Client: My target is a PadR family transcriptional regulator from a Hydrogenedentes bacterium: MNDPDTFNIDNWSTQLRKGLVEFCILNMLSQQELYGYDLVKRLTAQPGLAIADGSVYPLLSRMRKVGLVVTRLEESPNGPARKYYALTPEGRRCWAMMNAHWDELARGIESLRGNGTQPGAGP

The starting nanobody, numbered sequentially rather than by an antibody scheme, is: QVQLQESGGGLVQAGGSLRLSCAASGRNVRNYSMGWFRQAPGKEREFVATVSKSGGTTVYADFVKGRFTLSRDNAKNMVYLQMNSLKPEDTAVYYCGATLFGWLAKDSEWYEYWGQGTQVTVSS

Modelled complex:
């Protein structure tokens, strides 16, 4: 039921999360190169983000195609070689820009929560 | 913490049949989706089929075209691949793989545990 006149916390949360999965991936990879299985497993284990594991694979594929990440293979003692993801120089530039924009957004939102919503204060 | 062991491979004539088995053991093995992949020399592992943890949903590679049937017995922690109408192109080492992910992934990258493989050779 998508009635625009009725508030739905799940719909609001979904809109809030659009675009954030890429940002999360970039932040994880900024810290270290990651085995793809572990990357998806760790990302989807974040209970507050509610990210479905099937939604991450297509995004990783797109990020590689547009040059934000690269992969390399590392031999595994049991099973096929493992594919590790790492940021490219462009990926690291995007990561830095996205974090700067996030910081500005967070400051702005926090300012409004503190300044415009004090008890007893008018709009 | 999951161990997988394939069996049932061998030499068979084109048009023949084989049944591969994958025995799973370890902690929480019933929480894993299970799949079969194959690898011919000089090629990457190729998806064959995968089945959900309940056994209720299966996905097959396009080349299977109804020739293979994947089934799962959670009481015995076994996964079976019935291969019929075998072709020389089916010659490969067949690997059983396991994943915690809920989507029925077709790429070997998304499987965490693997068996040692079993050779299937189809003579023309």
């Amino acid at each position: 039921m998508n009635d625009p006149d009725t508030f739905n916390i799940d719909n609001w949360s979904t809109q809030l999360r659009k675009g954030l999965v890429e940002f999360c991936i970039l932040n994880m990879l900024s810290q270290q190169e990651l085995y793809g299985y572990d990357l998806v497993k760790r990302l989807t284990a974040q209970p507050g983000l509610a990210i479905a594991d099937g939604s991450v694979y297509p995004l990783l594929s797109r990020m590689r195609k547009v040059g934000l990440v690269v992969t390399r293979l590392e031999e595994s003692p049991n099973g096929p070689a493992r594919k590790y993801y790492a940021l490219t120089p462009e990926g690291r530039r995007c990561w830095a820009m996205m974090n700067a924009h996030w910081d500005e957004l967070a400051r702005g939102i926090e300012s409004l929560r503190g300044n415009g919503t004090q008890p007893g204060a008018g709009p | 913490q999951v161990q997988l062991q394939e069996s049932g491979g061998g030499l068979v004539q084109a048009g023949g049949s084989l049944r591969l088995s994958c025995a799973a053991s370890g902690r929480n093995v019933r929480n894993y989706s299970m799949g079969w992949f194959r690898q011919a020399p000089g090629k990457e592992r190729e998806f064959v089929a995968t089945v959900s943890k309940s056994g209720g949903t299966t996905v097959y590679a396009d080349f299977v075209k109804g020739r293979f049937t994947l089934s799962r017995d959670n009481a015995k922690n076994m996964v079976y691949l019935q291969m019929n109408s075998l072709k020389p192109e089916d010659t490969a080492v067949y690997y059983c793989g396991a994943t915690l992910f809920g989507w029925l992934a077709k790429d070997s990258e998304w499987y965490e545990y693997w068996g040692q493989g079993t050779q299937v050779t189809v003579s023309s």

What does the site look like?

Consultant: The structures and binding effects here are a model's predictions, presumably reasonable but not measured. The target offers a helical surface including Y37, V40, D53, Y57 and L60, strand residues K83 and Y85, and a loop around P80. The nanobody covers the helices and strand with CDR3, while framework residues R45 and W114 rest against the loop.

Client: What does F101->S/G102->R/E109->L do to the nanobody?

Consultant: It ranks far lower than the start. Originally, F101 lies against target Y37, V40, K41 and D53, the G102 backbone hydrogen-bonds to D53, and E109 pairs with target K83 and Y85. The mutant has no reliable pose. Losing both ring and charge could explain that, but their effects cannot be separated.

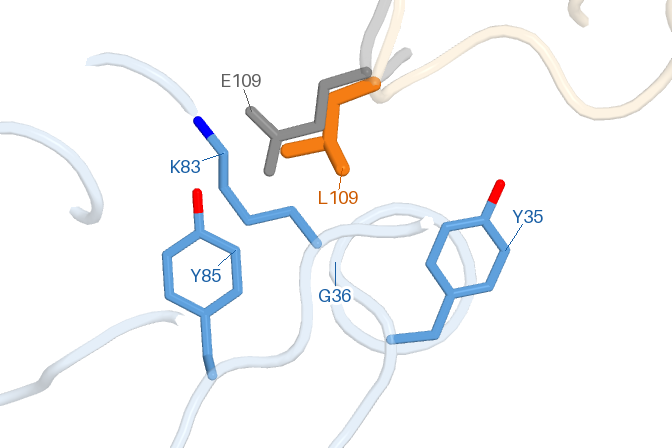
E109->L overlaid on the earlier pose near target K83 and Y85, with the old side chain gray, the new one orange and target residues blue. These views use one predicted model apiece and draw its polar contacts as dashes; the text counts only contacts that most of the models share.

Client: How about T99->M/W110->Q/Y111->L?

Consultant: Predicted affinity falls sharply, and the nanobody cannot be placed with confidence. T99 and Y111 only graze the target, whereas W110 covers target G36, Y37, V40, Y57 and L60. Polar glutamine probably suits that hydrophobic patch poorly, though the other substitutions may contribute.

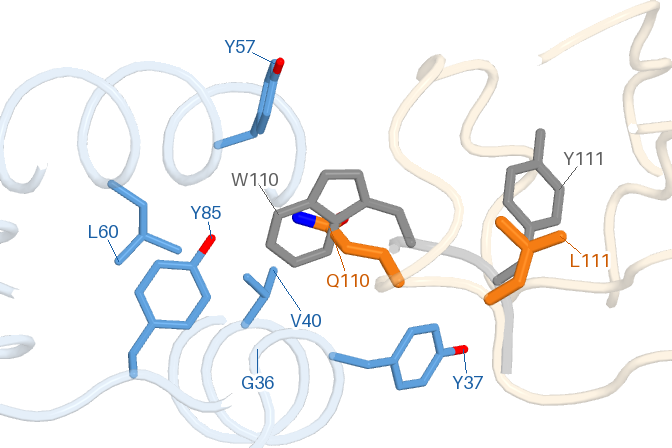
W110->Q/Y111->L overlaid on the earlier pose near target Y37, V40, Y57 and L60.

Client: And L100->Y/G102->N/Y111->H?

Consultant: The calculation strongly disfavors it and finds no convincing complex. L100 and G102 make backbone hydrogen bonds to target Y37 and D53, respectively. The new side chains may disturb the loop shape those bonds require.

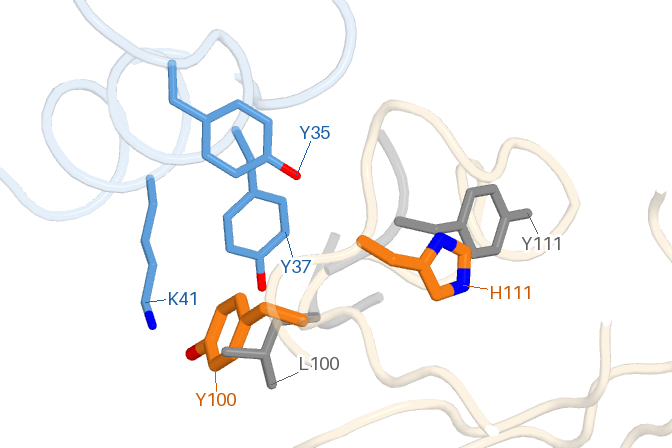
L100->Y/Y111->H beside target Y35, Y37 and K41.

Client: What happens with E109->D alone?

Consultant: Predicted binding is greatly reduced, with no dependable pose. E109 forms a salt bridge with target K83 and a hydrogen bond to Y85. Aspartate keeps the charge but is one carbon shorter, perhaps too short in this version of the loop.

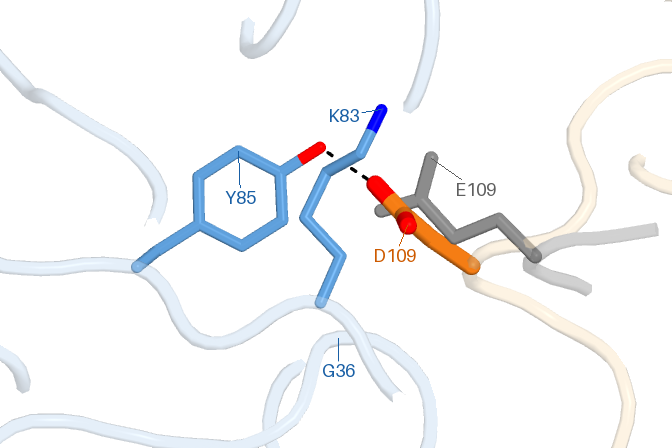
E109->D beside target G36, K83 and Y85.

Client: And W103->A?

Consultant: It ranks higher and becomes the current lead. W103 lies against target D53, G54 and Y57, whereas A103 makes a backbone hydrogen bond to D53. Binder F101 and A105 now reach target Y57, suggesting that the bulky tryptophan keeps its neighbors from settling in.

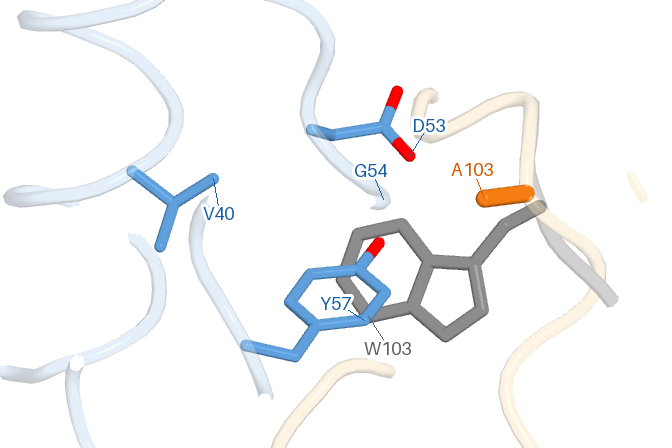
W103->A beside target D53, G54 and Y57.

Client: With A103 in place, what about R30->S/M34->I/W110->F?

Consultant: That is predicted to be very damaging. The two CDR1 positions make no lasting target contact before or after. F110 keeps most of tryptophan's contacts but misses target L60. Despite new packing by binder L100 and L104, the A103 hydrogen bond disappears, and F101 and A105 leave target Y57.

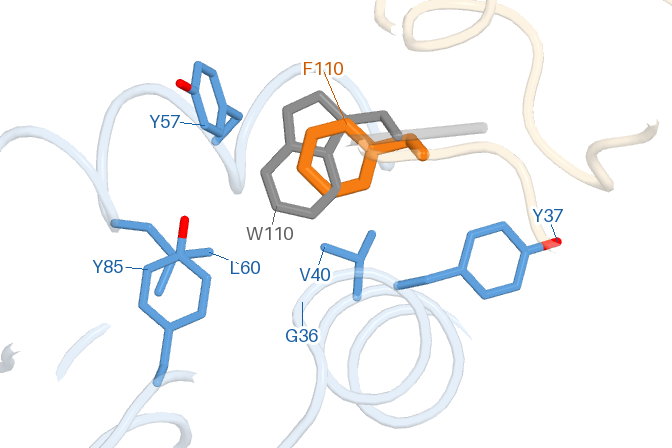
W110->F beside target Y37, V40, Y57 and L60.

Client: How does F101->Y fare?

Consultant: It ranks far below the current lead. F101 sits among target Y37, V40, K41, D53 and Y57. The added hydroxyl may be hard to accommodate in this loop arrangement, but there is no trustworthy pose to show why.

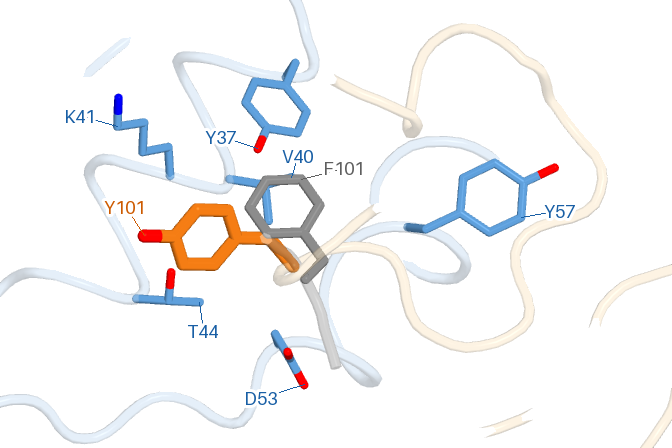
F101->Y beside target Y37, V40, K41 and D53.

Client: What about D107->I/E109->D/W110->F?

Consultant: Predicted affinity rises, making this the current lead. Unlike D107, which has no stable contact, I107 packs against target Y57. D109 retains the links to target K83 and Y85 and adds a backbone-to-backbone hydrogen bond with Y37. F110 covers target G36, V40, Y57 and L60. The framework gains contacts with target P80 and A81, while binder L100 and G102 lose their backbone bonds.

E109->D and W110->F both appear in earlier, disfavored mutants, so context seems to matter. A103 or I107 may seat the loop to suit shorter side chains.

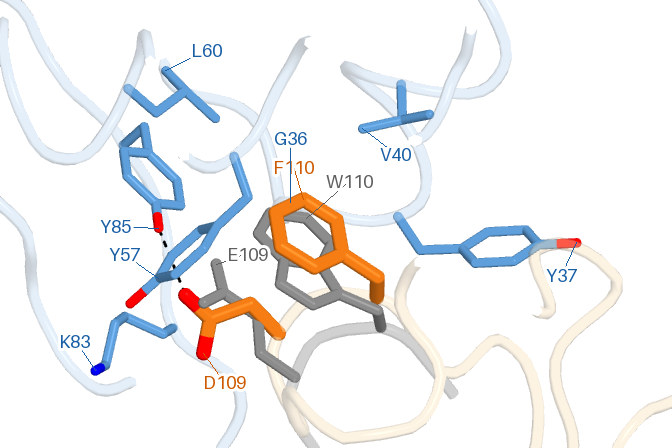
W110->F/E109->D beside target Y37, Y57, L60, K83 and Y85.

Client: From there, G56->S/F101->Y/S108->D?

Consultant: Predicted binding is reduced. Binder position 56 stays out of steady contact, Y101 touches the same residues as F101, and position 108 keeps its backbone bond to target Y35. The contacts do not explain the drop.

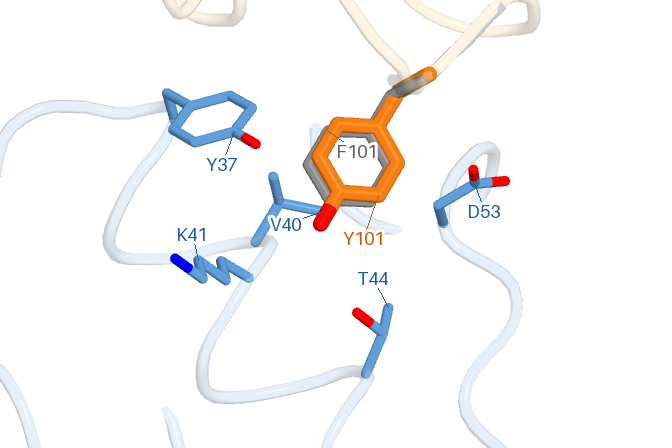
F101->Y beside target Y37, V40, K41 and D53.

Client: And Y32->F/L100->I/Y111->V?

Consultant: This mutant ranks lower. I100 still brushes target Y37, and V111 keeps the backbone bond to target Y35. However, binder position 32 loses its faint contact with Y37, and W114 loses a hydrogen bond to Y35, which may account for the decline.

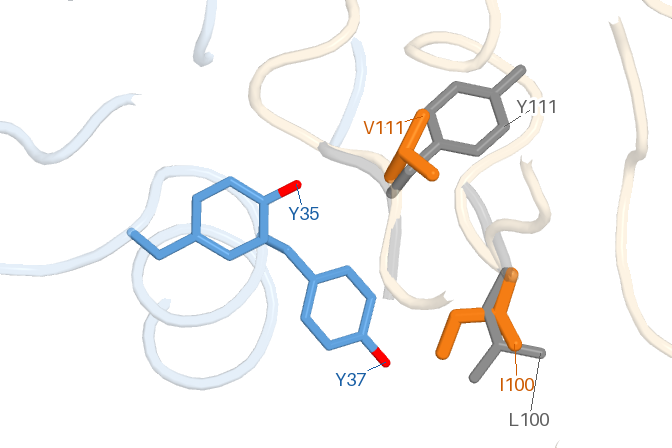
Y111->V/L100->I beside target Y35 and Y37.

Client: What does F101->Y/I107->P/F110->V do?

Consultant: It is heavily disfavored, with no credible placement. I107 and F110 both touch target Y57, and F110 also reaches V40 and L60. Proline restricts the backbone and valine fills less space, so together they may undo this packing.

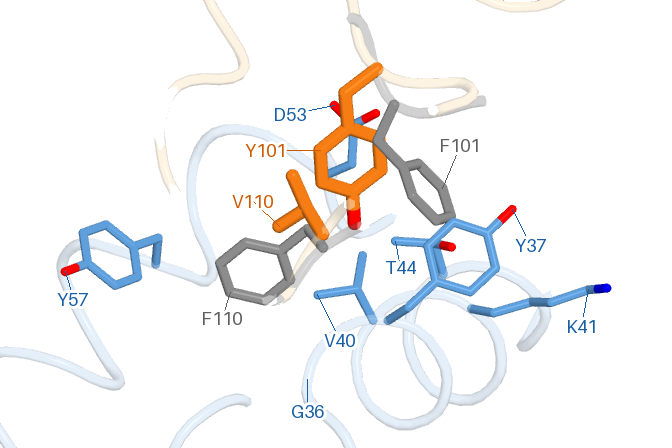
F110->V/F101->Y overlaid on the earlier pose near target Y37, V40 and Y57.

Client: How about L100->P/F101->Y/E112->Q?

Consultant: Predicted binding is improved, and this becomes the current lead. P100 rests against target Y37, which leucine only skims. Y101 retains target Y37, V40 and D53 but loses K41. Q112 keeps the hydrogen bond and packing with Y37, giving up a backbone bond to target R82. Proline may shape the loop to accept tyrosine, though no single substitution can take the credit.

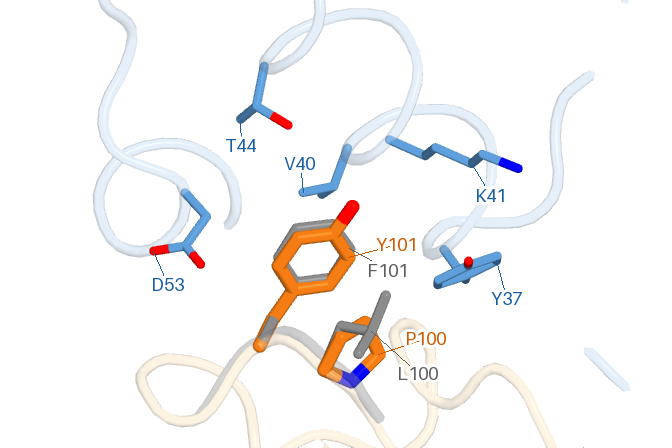
F101->Y/L100->P beside target Y37, V40, K41 and D53.

Client: On that background, D109->A/F110->I/Y111->R?

Consultant: Predicted affinity falls steeply, leaving the pose uncertain. Alanine cannot reproduce D109's bonds to target K83 and Y85, and isoleucine lacks F110's broad ring. Either loss could matter, as could disturbing Y111's backbone bond to target Y35.

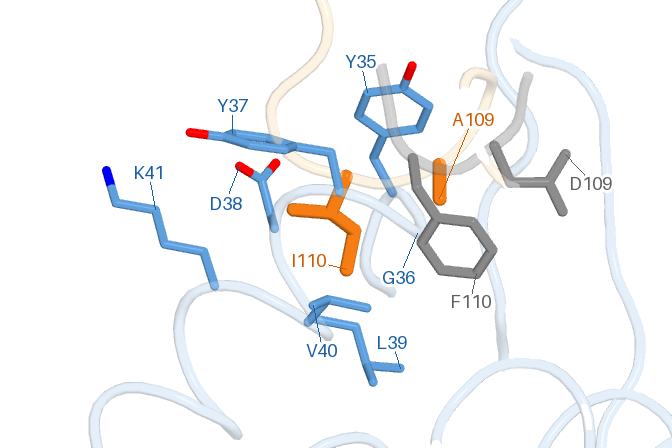
F110->I/D109->A overlaid on the earlier pose near target Y35, G36, Y37 and V40.

Client: And K53->R/I107->D/Q112->M?

Consultant: It ranks far lower, without a well-defined complex. Binder K53, in CDR2, has no steady contact. Likelier causes are placing a charge where I107 meets target Y57 and removing Q112's hydrogen bond to target Y37.

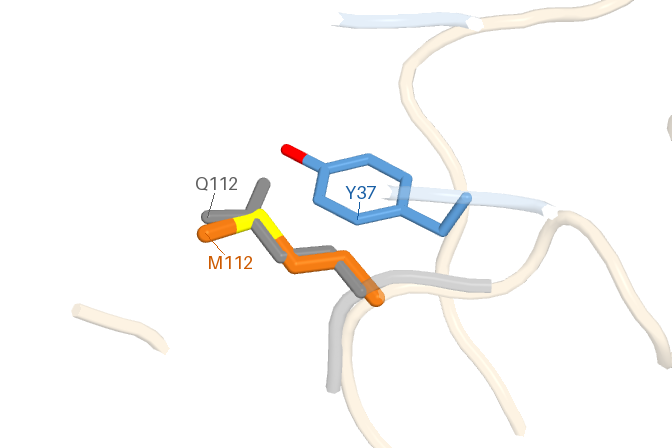
Q112->M beside target Y37.

Client: What about Y101->L/S108->D/Q112->M?

Consultant: The combination is predicted to be highly damaging. L101 touches the same residues as tyrosine, and D108 keeps the backbone bond to target Y35. M112 still lies against target Y37 but loses the hydrogen bond. That loss, or the missing ring at 101, may contribute.

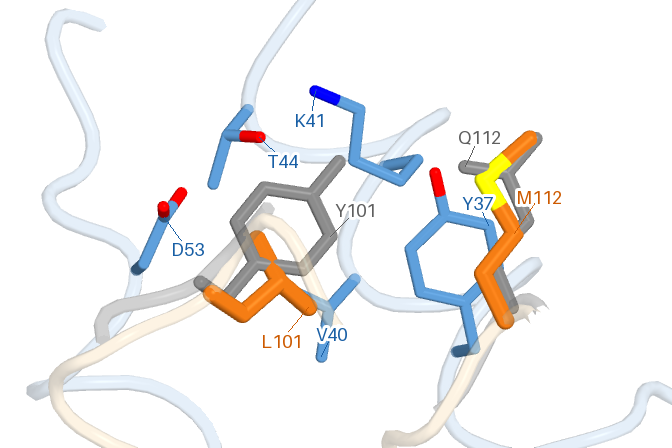
Y101->L/Q112->M beside target Y37, V40 and D53.

Client: Which design is best overall?

Consultant: The one carrying L100->P/F101->Y/W103->A/D107->I/E109->D/W110->F/E112->Q. It ranks far higher than the start, and its interface is confidently predicted.

Its sequence is: QVQLQESGGGLVQAGGSLRLSCAASGRNVRNYSMGWFRQAPGKEREFVATVSKSGGTTVYADFVKGRFTLSRDNAKNMVYLQMNSLKPEDTAVYYCGATPYGALAKISDFYQYWGQGTQVTVSS

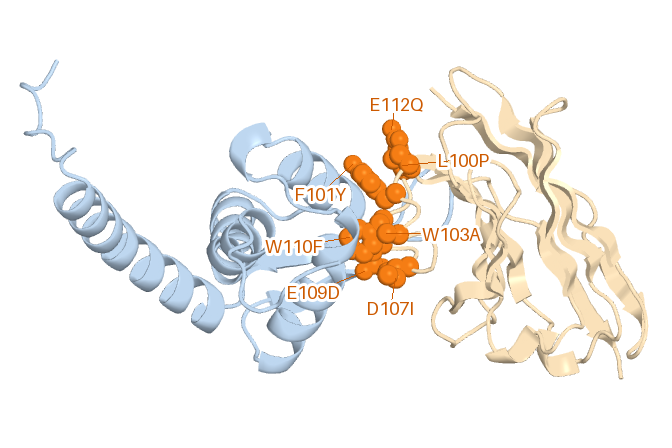
The final complex, with the target pale blue, the binder pale orange and side chains differing from the start as orange spheres.

Client: So what does this target want from a binder?

Consultant: The predictions favor a CDR3 that surrounds target Y37, here with proline at 100, an aromatic ring at 101 and a hydrogen-bonding side chain at 112. They favor a small residue at 103, a hydrophobic one at 107 against target Y57, an acid at 109 for target K83 and Y85, and an aromatic at 110 over target V40, Y57 and L60. Backbone bonds from 108 and 111 hold target Y35, while framework R45, Y95 and W114 meet the loop around target P80.

They disfavor mutants that remove the acid at 109, the rings at 101 or 110, or the hydrogen bond at 112, although those losses all come with other substitutions. Binder Y101, D109 and F110 are favored only in particular combinations, so avoid transferring them without their neighbors.